User: A tyrosine follows three consecutive leucines at a site on my target, a bacterial CbbQ/NirQ/NorQ/GpvN family protein. What does this surface ask of a 68-residue minibinder?

Target: MTKEFATAFAQRWVESWNAHDLEKTLSFYSEDFIIETPMALLLYPQSGGTVVGKSEVSKYWAIGLKKNPHLRFELLDVLVGVNSLGIHLFNASSNKKSIELMCFNSDMKVHKSIAIYAE

Starting binder: LPYEKFYRSYFGLLSEDELIEKIIDSLEVAIEVVEESDGGSEIDIATIESLKEYLEYYREEYERRQNQ

Predicted starting complex, target first:
Amino acid sequence: MTKEFATAFAQRWVESWNAHDLEKTLSFYSEDFIIETPMALLLYPQSGGTVVGKSEVSKYWAIGLKKNPHLRFELLDVLVGVNSLGIHLFNASSNKKSIELMCFNSDMKVHKSIAIYAE
Amino acid sequence: LPYEKFYRSYFGLLSEDELIEKIIDSLEVAIEVVEESDGGSEIDIATIESLKEYLEYYREEYERRQNQ
């Protein structure tokens, strides 16, 4: 994918999260997408850290927003792969940095993502 | 318990009582969210049951620690 697409996507993704707009955030993803994140071990522990599909992820993300109603991401960097990108984030509400790795399908929807947190 | 290590790393230094309290609060919020969304599906019923098992475990552990 191009750097131009990846940068525009990352900006829209961050804006959607900062608006706390779950419907818009979910629209970037395929119906069957999978997220792997250590945060789901905390907030949605029966998931075992992997949440599958829009329905389950919608509930997991709703828990996250309810727990953190002041969630605000700042975009630090965007890294580009063949059909993937990495978003380097700062969460101003928790003072934590993270990376969101995203894999795209042929429809240019995210079908898998991996979140990695700094200490 | 499996996810306590991430919780400690993410929130910094917590006493055991503080950690258990935060876990209990997280589980209560998760149950509330799933019940409000669609508590009738087979997946949601199983999810709520699993969350309640975790919640009962940590509530019992919290009370045990208060009675030492």
């Amino acid at each position: 994918m191009t750097k131009e697409f990846a940068t525009a996507f990352a900006q829209r993704w961050v804006e959607s999260w900062n608006a706390h707009d779950l419907e818009k955030t979910l629209s970037f993803y395929s119906e069957d997408f999978i997220i792997e994140t250590p945060m789901a071990l905390l907030l949605y522990p029966q998931s075992g850290g992997t949440v599958v599909g829009k329905s389950e992820v919608s509930k997991y993300w709703a828990i996250g927003l309810k727990k953190n109603p002041h969630l605000r991401f700042e975009l630090l960097d965007v890294l580009v792969g063949v059909n993937s990108l990495g978003i380097h984030l700062f969460n101003a509400s928790s003072n934590k940095k993270s990376i969101e790795l995203m894999c795209f399908n042929s429809d240019m929807k995210v079908h898998k993502s991996i979140a990695i947190y700094a200490e | 318990l499996p996810y306590e290590k991430f919780y400690r790393s993410y929130f910094g230094l917590l006493s055991e009582d503080e950690l258990i309290e935060k876990i209990i609060d997280s589980l209560e919020v998760a149950i509330e969210v799933v019940e409000e969304s669609d508590g009738g599906s087979e997946i949601d019923i199983a999810t709520i049951e699993s969350l309640k098992e975790y919640l009962e475990y940590y509530r019992e552990e919290y009370e045990r620690r208060q009675n030492q």

Model: That tyrosine, Tyr44, belongs to a largely hydrophobic stretch including Met39, Leu42 and Pro45. Nearby, a target helix presents Ile63 among Lys59, Lys66 and Lys67. All structures and outcomes here come from computation, with nothing measured experimentally. Each round is compared with the reference, the best design so far.

User: What does S26D/I43F do?

Model: The modelled interface improves, and the pair becomes the reference. In binder helix 2, Asp26 replaces serine's hydrogen bond to target Lys67 with a salt bridge, while binder Asp25 loses its own. In helix 3, Ile43 only grazes target Glu56, whereas Phe43 lies against Tyr44, Gln46 and Glu56. Either charge pairing or broader packing could explain the gain.

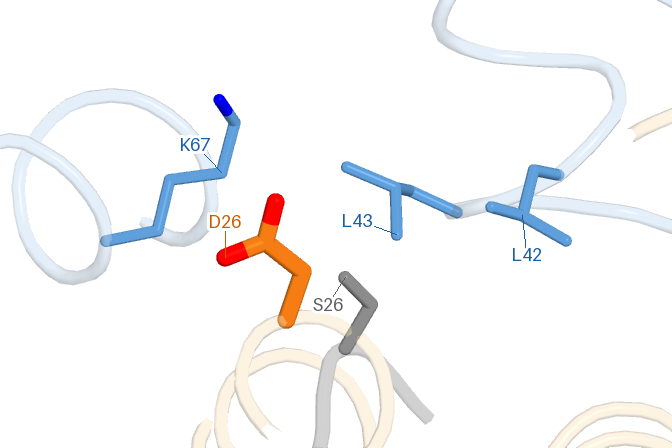
S26D, with the old side chain gray, the new one orange, and target Leu42, Leu43 and Lys67 blue. These views use one predicted model apiece and draw its polar contacts as dashes; the text goes by what most predictions agree on, which may be fewer bonds.

User: How about S37I, in the loop after helix 2?

Model: It ranks far worse. Binder Ser37 rests against target Lys59, and the variant has no reliable placement. A branched, nonpolar side chain may suit this loop poorly.

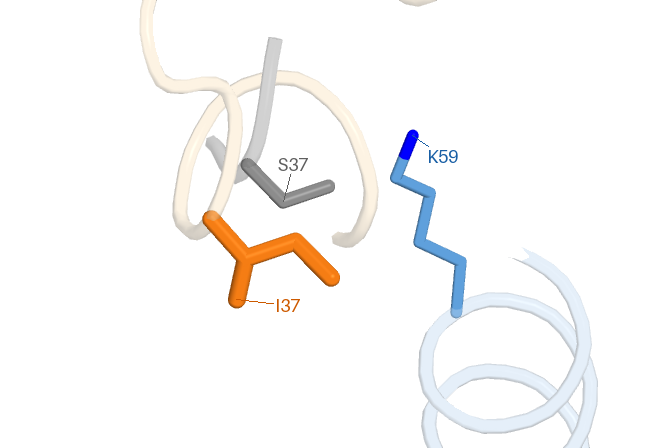
S37I beside target Lys59.

User: And Y3D/A30Y?

Model: Computed binding goes down sharply, leaving the pose uncertain. In the reference, binder Tyr3 covers target Leu41 and Leu42, and binder Ala30 meets Ile63. Aspartate would put charge against leucines, while tyrosine may overfill alanine's space.

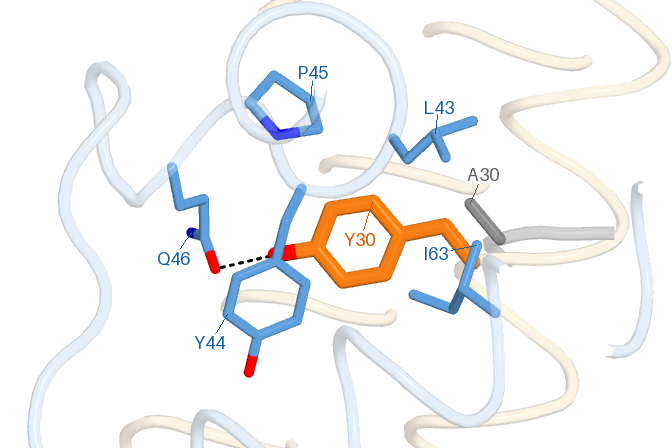
A30Y among target Leu43, Tyr44, Pro45 and Ile63.

User: What happens with F6Q/V33I?

Model: It ranks far lower, with no trustworthy pose. Binder Phe6 contacts target Pro38, Met39 and Tyr117, a nonpolar patch that glutamine probably fits less well. Binder Val33 nestles against Ala62, Ile63 and Lys66, where isoleucine could be crowded. The effects cannot be separated.

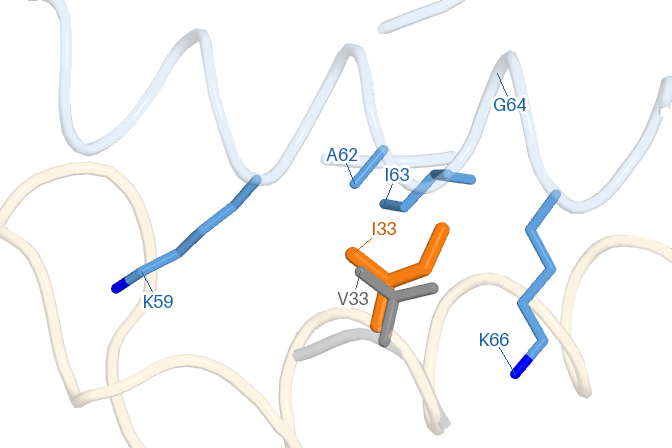
V33I overlaid on the reference pose, near target Ala62, Ile63 and Lys66.

User: What about A30R/S50A?

Model: This pair is predicted to bind far worse and cannot be placed reliably. Arginine puts a long, charged chain where binder Ala30 touches target Ile63, again suggesting limited room. Alanine at binder position 50 also removes the hydroxyl that bonds to target Gln46.

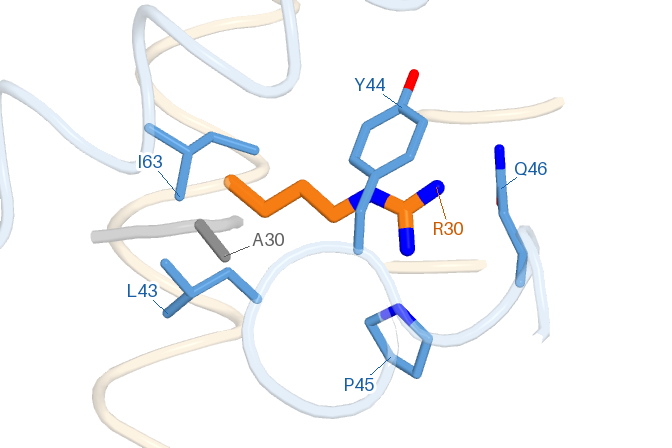
A30R among target Leu43, Tyr44, Gln46 and Ile63.

User: How does L27W/V33E fare?

Model: Its ranking is far worse, and its pose is unresolved. Binder Leu27 meets target Leu42, where tryptophan may be too bulky. Glutamate at binder position 33 might reach target Lys66, but would bring charge against nonpolar Ala62 and Ile63.

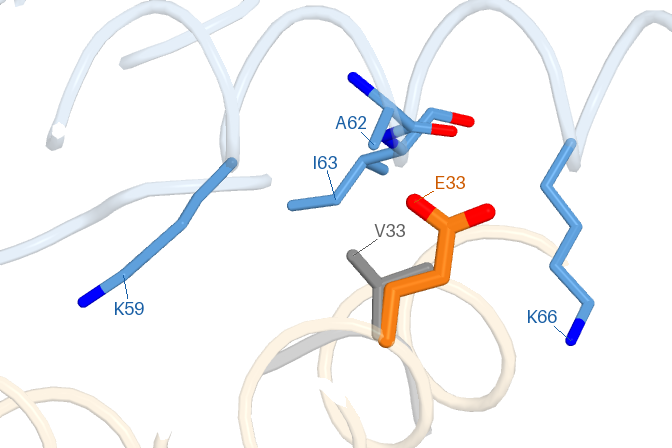
V33E overlaid on the reference pose, beside target Ala62, Ile63 and Lys66.

User: What comes of Y3H/F11Y/T47S?

Model: The modelled interface deteriorates. Binder His3 keeps target Leu42 but loses Leu41, and Ser47 touches target Gln46 where threonine touches Pro45. Binder Tyr11 adds a hydrogen bond to Lys67, while binder Tyr10 loses packing against Ser94. The lost packing may outweigh the new bond, though no single swap can be blamed.

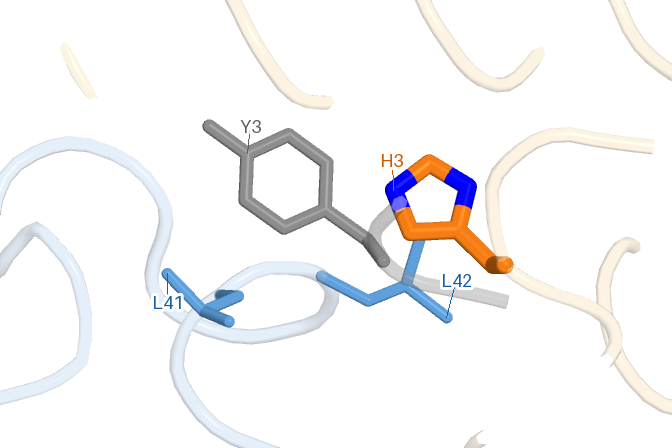
Y3H near target Leu41 and Leu42, with the old binder overlaid on the new pose.

User: And Y10E/D26Y/L51V?

Model: Computed binding drops steeply, without a dependable pose. The swaps remove the Tyr10 ring from target Ser94, Lys96 and Tyr117, eliminate the charge paired with Lys67, and shorten a side chain touching Leu43 and Pro45. Any of these could matter.

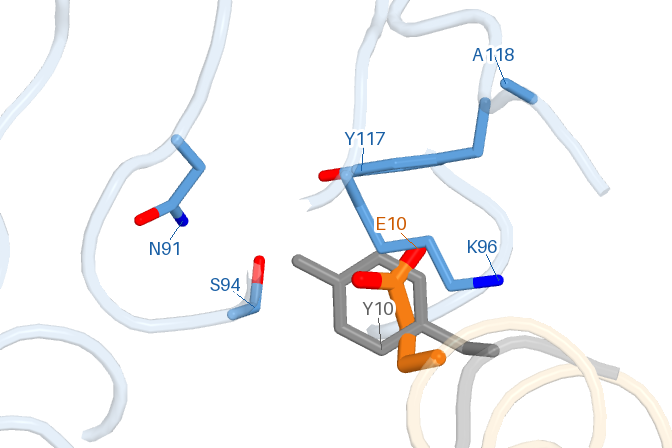
Y10E overlaid on the reference pose, near target Ser94, Lys96 and Tyr117.

User: Where does D26T/L27Y land?

Model: Far lower in the ranking. Binder Thr26 hydrogen-bonds to target Lys67, whose salt bridge passes to binder Asp25. Tyr27 meets target Pro45, where leucine meets Leu42. Helix 1 contacts also change, with Tyr3 leaving target Leu42 and Tyr7 leaving Met39, so the cost may be spread across the interface.

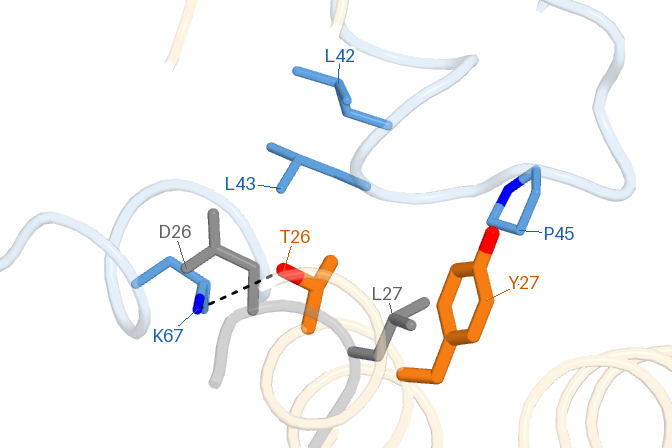
D26T/L27Y with target Leu42, Leu43, Pro45 and Lys67.

User: What does a round with V29I/S50L/L51S show?

Model: It ranks higher, and all three swaps enter the reference. Binder Ile29 keeps valine's contacts with target Lys66 and Lys67. Leu50 trades serine's hydrogen bond to target Gln46 for packing there and still covers Pro45, while Ser51 gives up most of leucine's contact. Binder Thr47 gains a hydrogen bond to the Gln46 backbone, so helix 3 may sit more snugly.

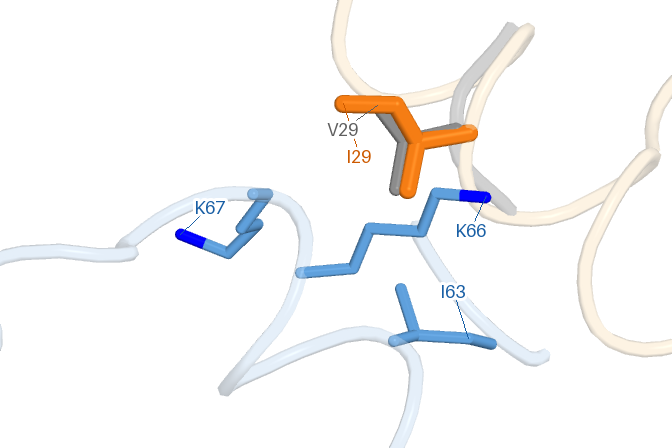
V29I beside target Ile63, Lys66 and Lys67.

User: What about F11Y alone?

Model: Computed binding goes up, making this the reference. Phe11, in a binder loop, has no consistent target contact, but tyrosine hydrogen-bonds to target Lys67, plausibly explaining the gain. Binder Ala30 also picks up Leu43, and Val33 picks up Lys66. A useful swap can thus appear in a losing combination, as this one does earlier.

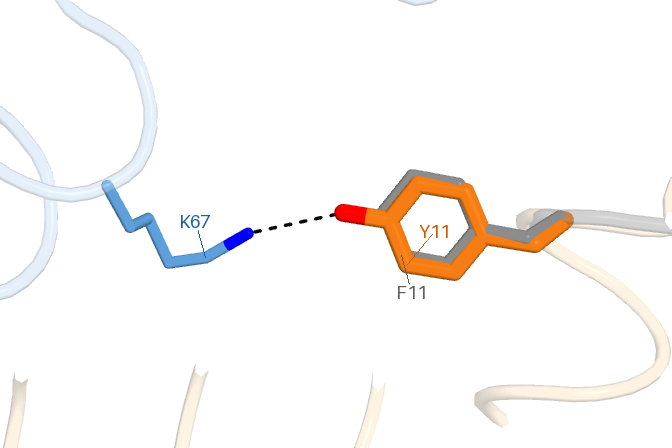
F11Y beside target Lys67.

User: How does Y10T/F43L compare?

Model: The modelled interface deteriorates greatly. Binder Tyr10 spans target Met39, Ser94, Lys96 and Tyr117, whereas threonine only brushes Ser94 and Lys96. Binder Leu43 keeps Gln46 and reaches Glu56 but loses Tyr44 and Ser47. Both smaller side chains seem to leave useful surface uncovered.

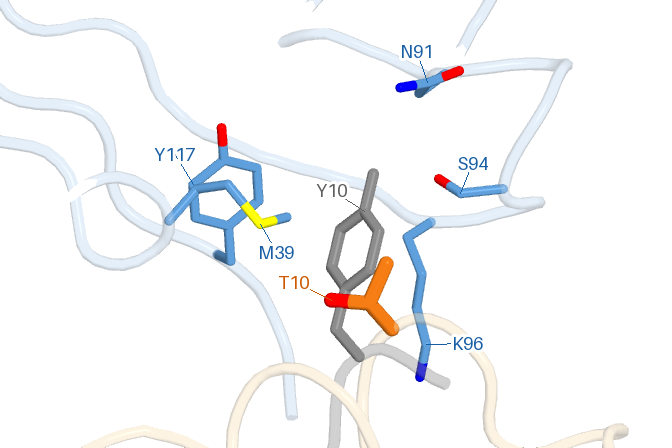
Y10T among target Met39, Ser94, Lys96 and Tyr117.

User: And T47S by itself?

Model: The ranking is essentially unchanged, so the reference keeps threonine. Serine preserves the packing against target Tyr44 and Gln46 and the bond to the Gln46 backbone, suggesting that threonine's methyl adds little.

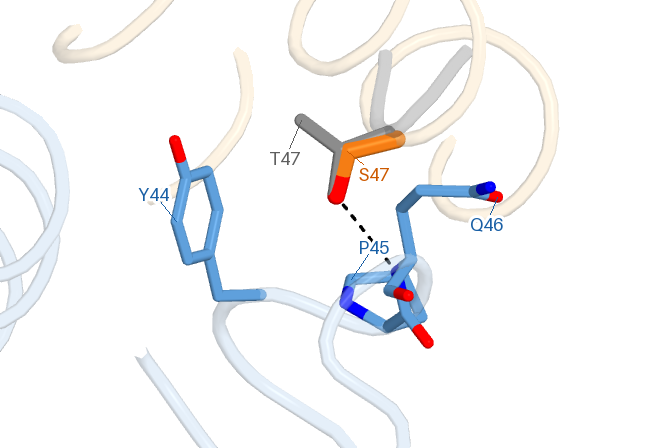
T47S beside target Tyr44, Pro45 and Gln46.

User: What about T47Y?

Model: It is predicted to bind far worse, and no credible pose emerges. Tyrosine also has a hydroxyl, but its ring probably cannot fit where threonine or serine approaches the target backbone.

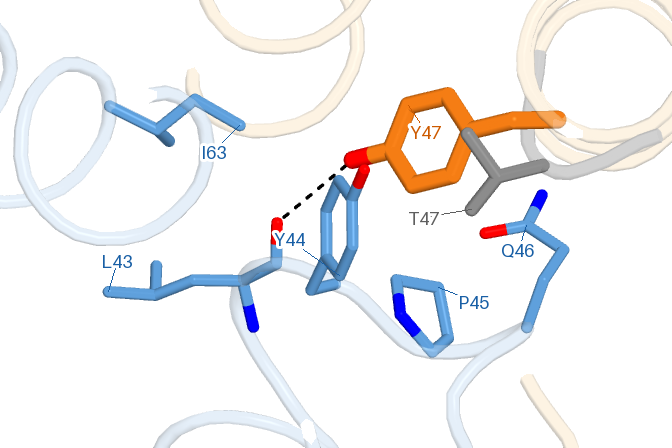
T47Y among target Tyr44, Pro45, Gln46 and Ile63.

User: What does F43V do?

Model: It ranks lower. Valine loses the ring's contacts with target Tyr44, Gln46 and Ser47 and merely skims Glu56. Binder Thr47 also loses its hold on Gln46, so phenylalanine may both cover the target and steady its neighbor.

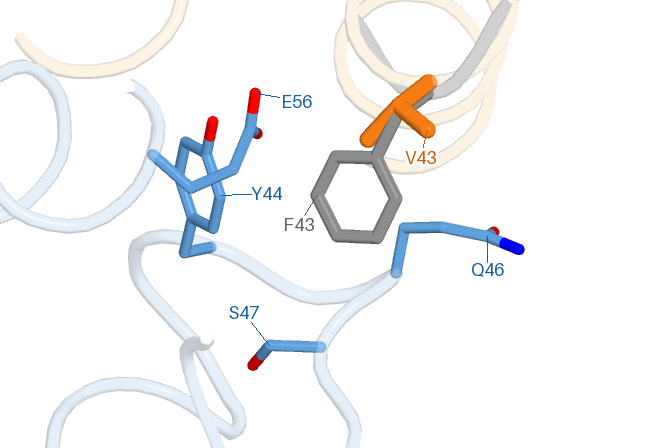
F43V with target Tyr44, Gln46, Ser47 and Glu56.

User: How about Y7R/I29V?

Model: Computed binding falls a long way, and the placement is uncertain. Binder Tyr7 lies on target Met39 and Leu42, an unlikely home for arginine's charge. Valine at binder position 29 contacts Lys66 and Lys67 in earlier references, making arginine the likelier cause, although this round does not isolate it.

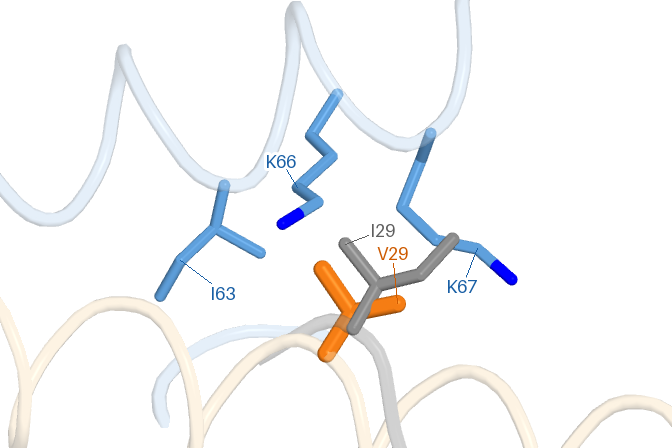
I29V near target Ile63, Lys66 and Lys67.

User: And Y7F/I29T/F43I?

Model: That combination ranks far worse. Binder Phe7 retains target Met39 and Leu42 and adds Leu41, and Thr29 still meets both lysines. Ile43, however, exchanges the ring's contacts for target Glu56 alone, while binder Tyr3 loses Leu42 and Tyr10 loses Ser94. The loss at position 43 echoes F43V but may be only part of the cause.

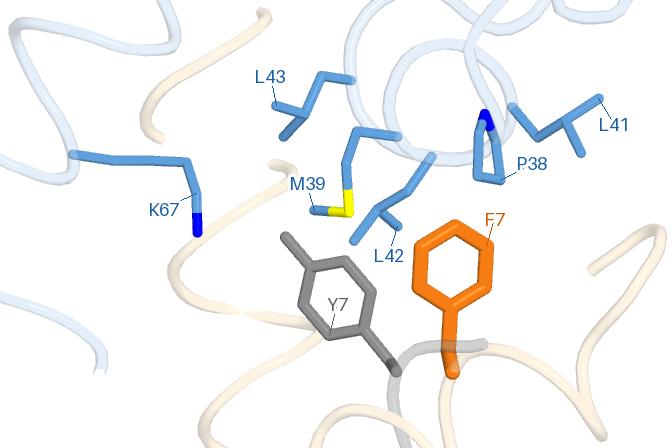
Y7F among target Pro38, Met39, Leu41 and Leu42.

User: What happens with D26E/V33D?

Model: It is predicted to bind much worse, with no pose reliable enough to interpret. Glutamate keeps the charge facing target Lys67 but lengthens its reach. Aspartate replaces valine's nonpolar contact with target Ala62 and Ile63, where burying an acid is probably costly.

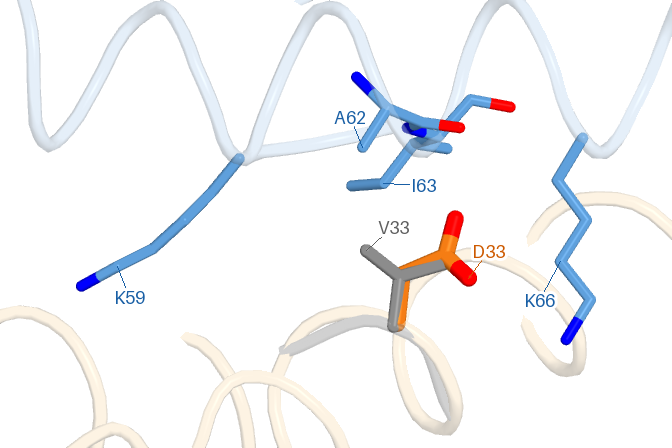
V33D overlaid on the reference pose, near target Ala62, Ile63 and Lys66.

User: What about Y3H/Y7M?

Model: The modelled interface improves, and both swaps are kept. Binder His3 holds target Leu41 and Leu42, and Met7 holds Met39 and Leu42, just as the tyrosines do. Binder Tyr10 even loses its hydrogen bond to Ser94. Flexible methionine may fit more closely, but the contacts do not explain the gain.

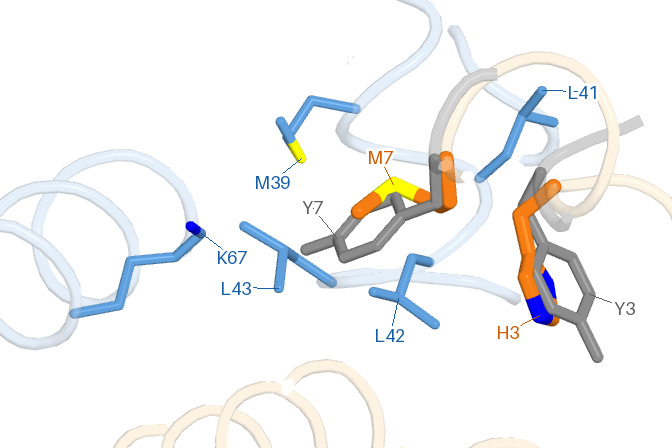
Y3H/Y7M with target Met39, Leu41 and Leu42.

User: Which design is best overall?

Model: This latest reference, carrying Y3H/Y7M/F11Y/S26D/V29I/I43F/S50L/L51S. It ranks far better than the start, and its interface is predicted with confidence.

Final binder: LPHEKFMRSYYGLLSEDELIEKIIDDLEIAIEVVEESDGGSEFDIATIELSKEYLEYYREEYERRQNQ

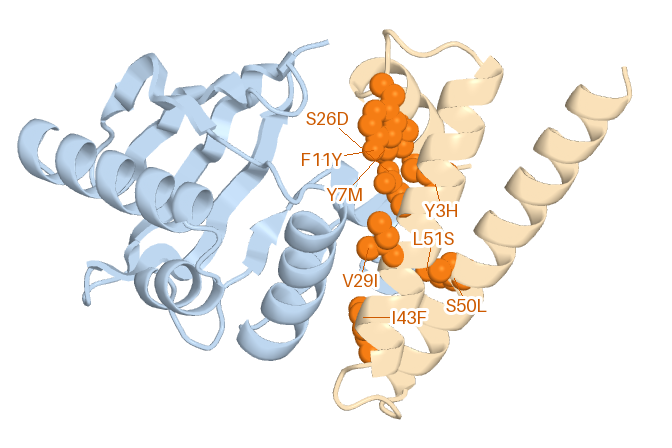
The final complex, with the target pale blue, the binder pale orange and the changed side chains as orange spheres.

User: So what does this target want from a binder?

Model: The predictions favor hydrophobic cover with polar partners for the lysines. On binder helix 1, that means rings at positions 6 and 10 against target Met39 and Tyr117, and uncharged side chains at 3 and 7 over Leu42. Target Lys67 pairs with binder Tyr11 and Asp26. Helix 2 fares best with Leu27, a small Ala30 and a nonpolar Val33, the latter two facing target Ile63. Helix 3 favors phenylalanine at 43 over target Tyr44 and Gln46, threonine or serine at 47, and possibly leucine at 50.

Single swaps support the choices at binder positions 11, 37, 43 and 47, while the rest are inferred from combinations. The predictions argue against bulk at 27, 30 or 47, isoleucine for Ser37, charge at 7 or 33, and giving up the rings at 6, 10 or 43.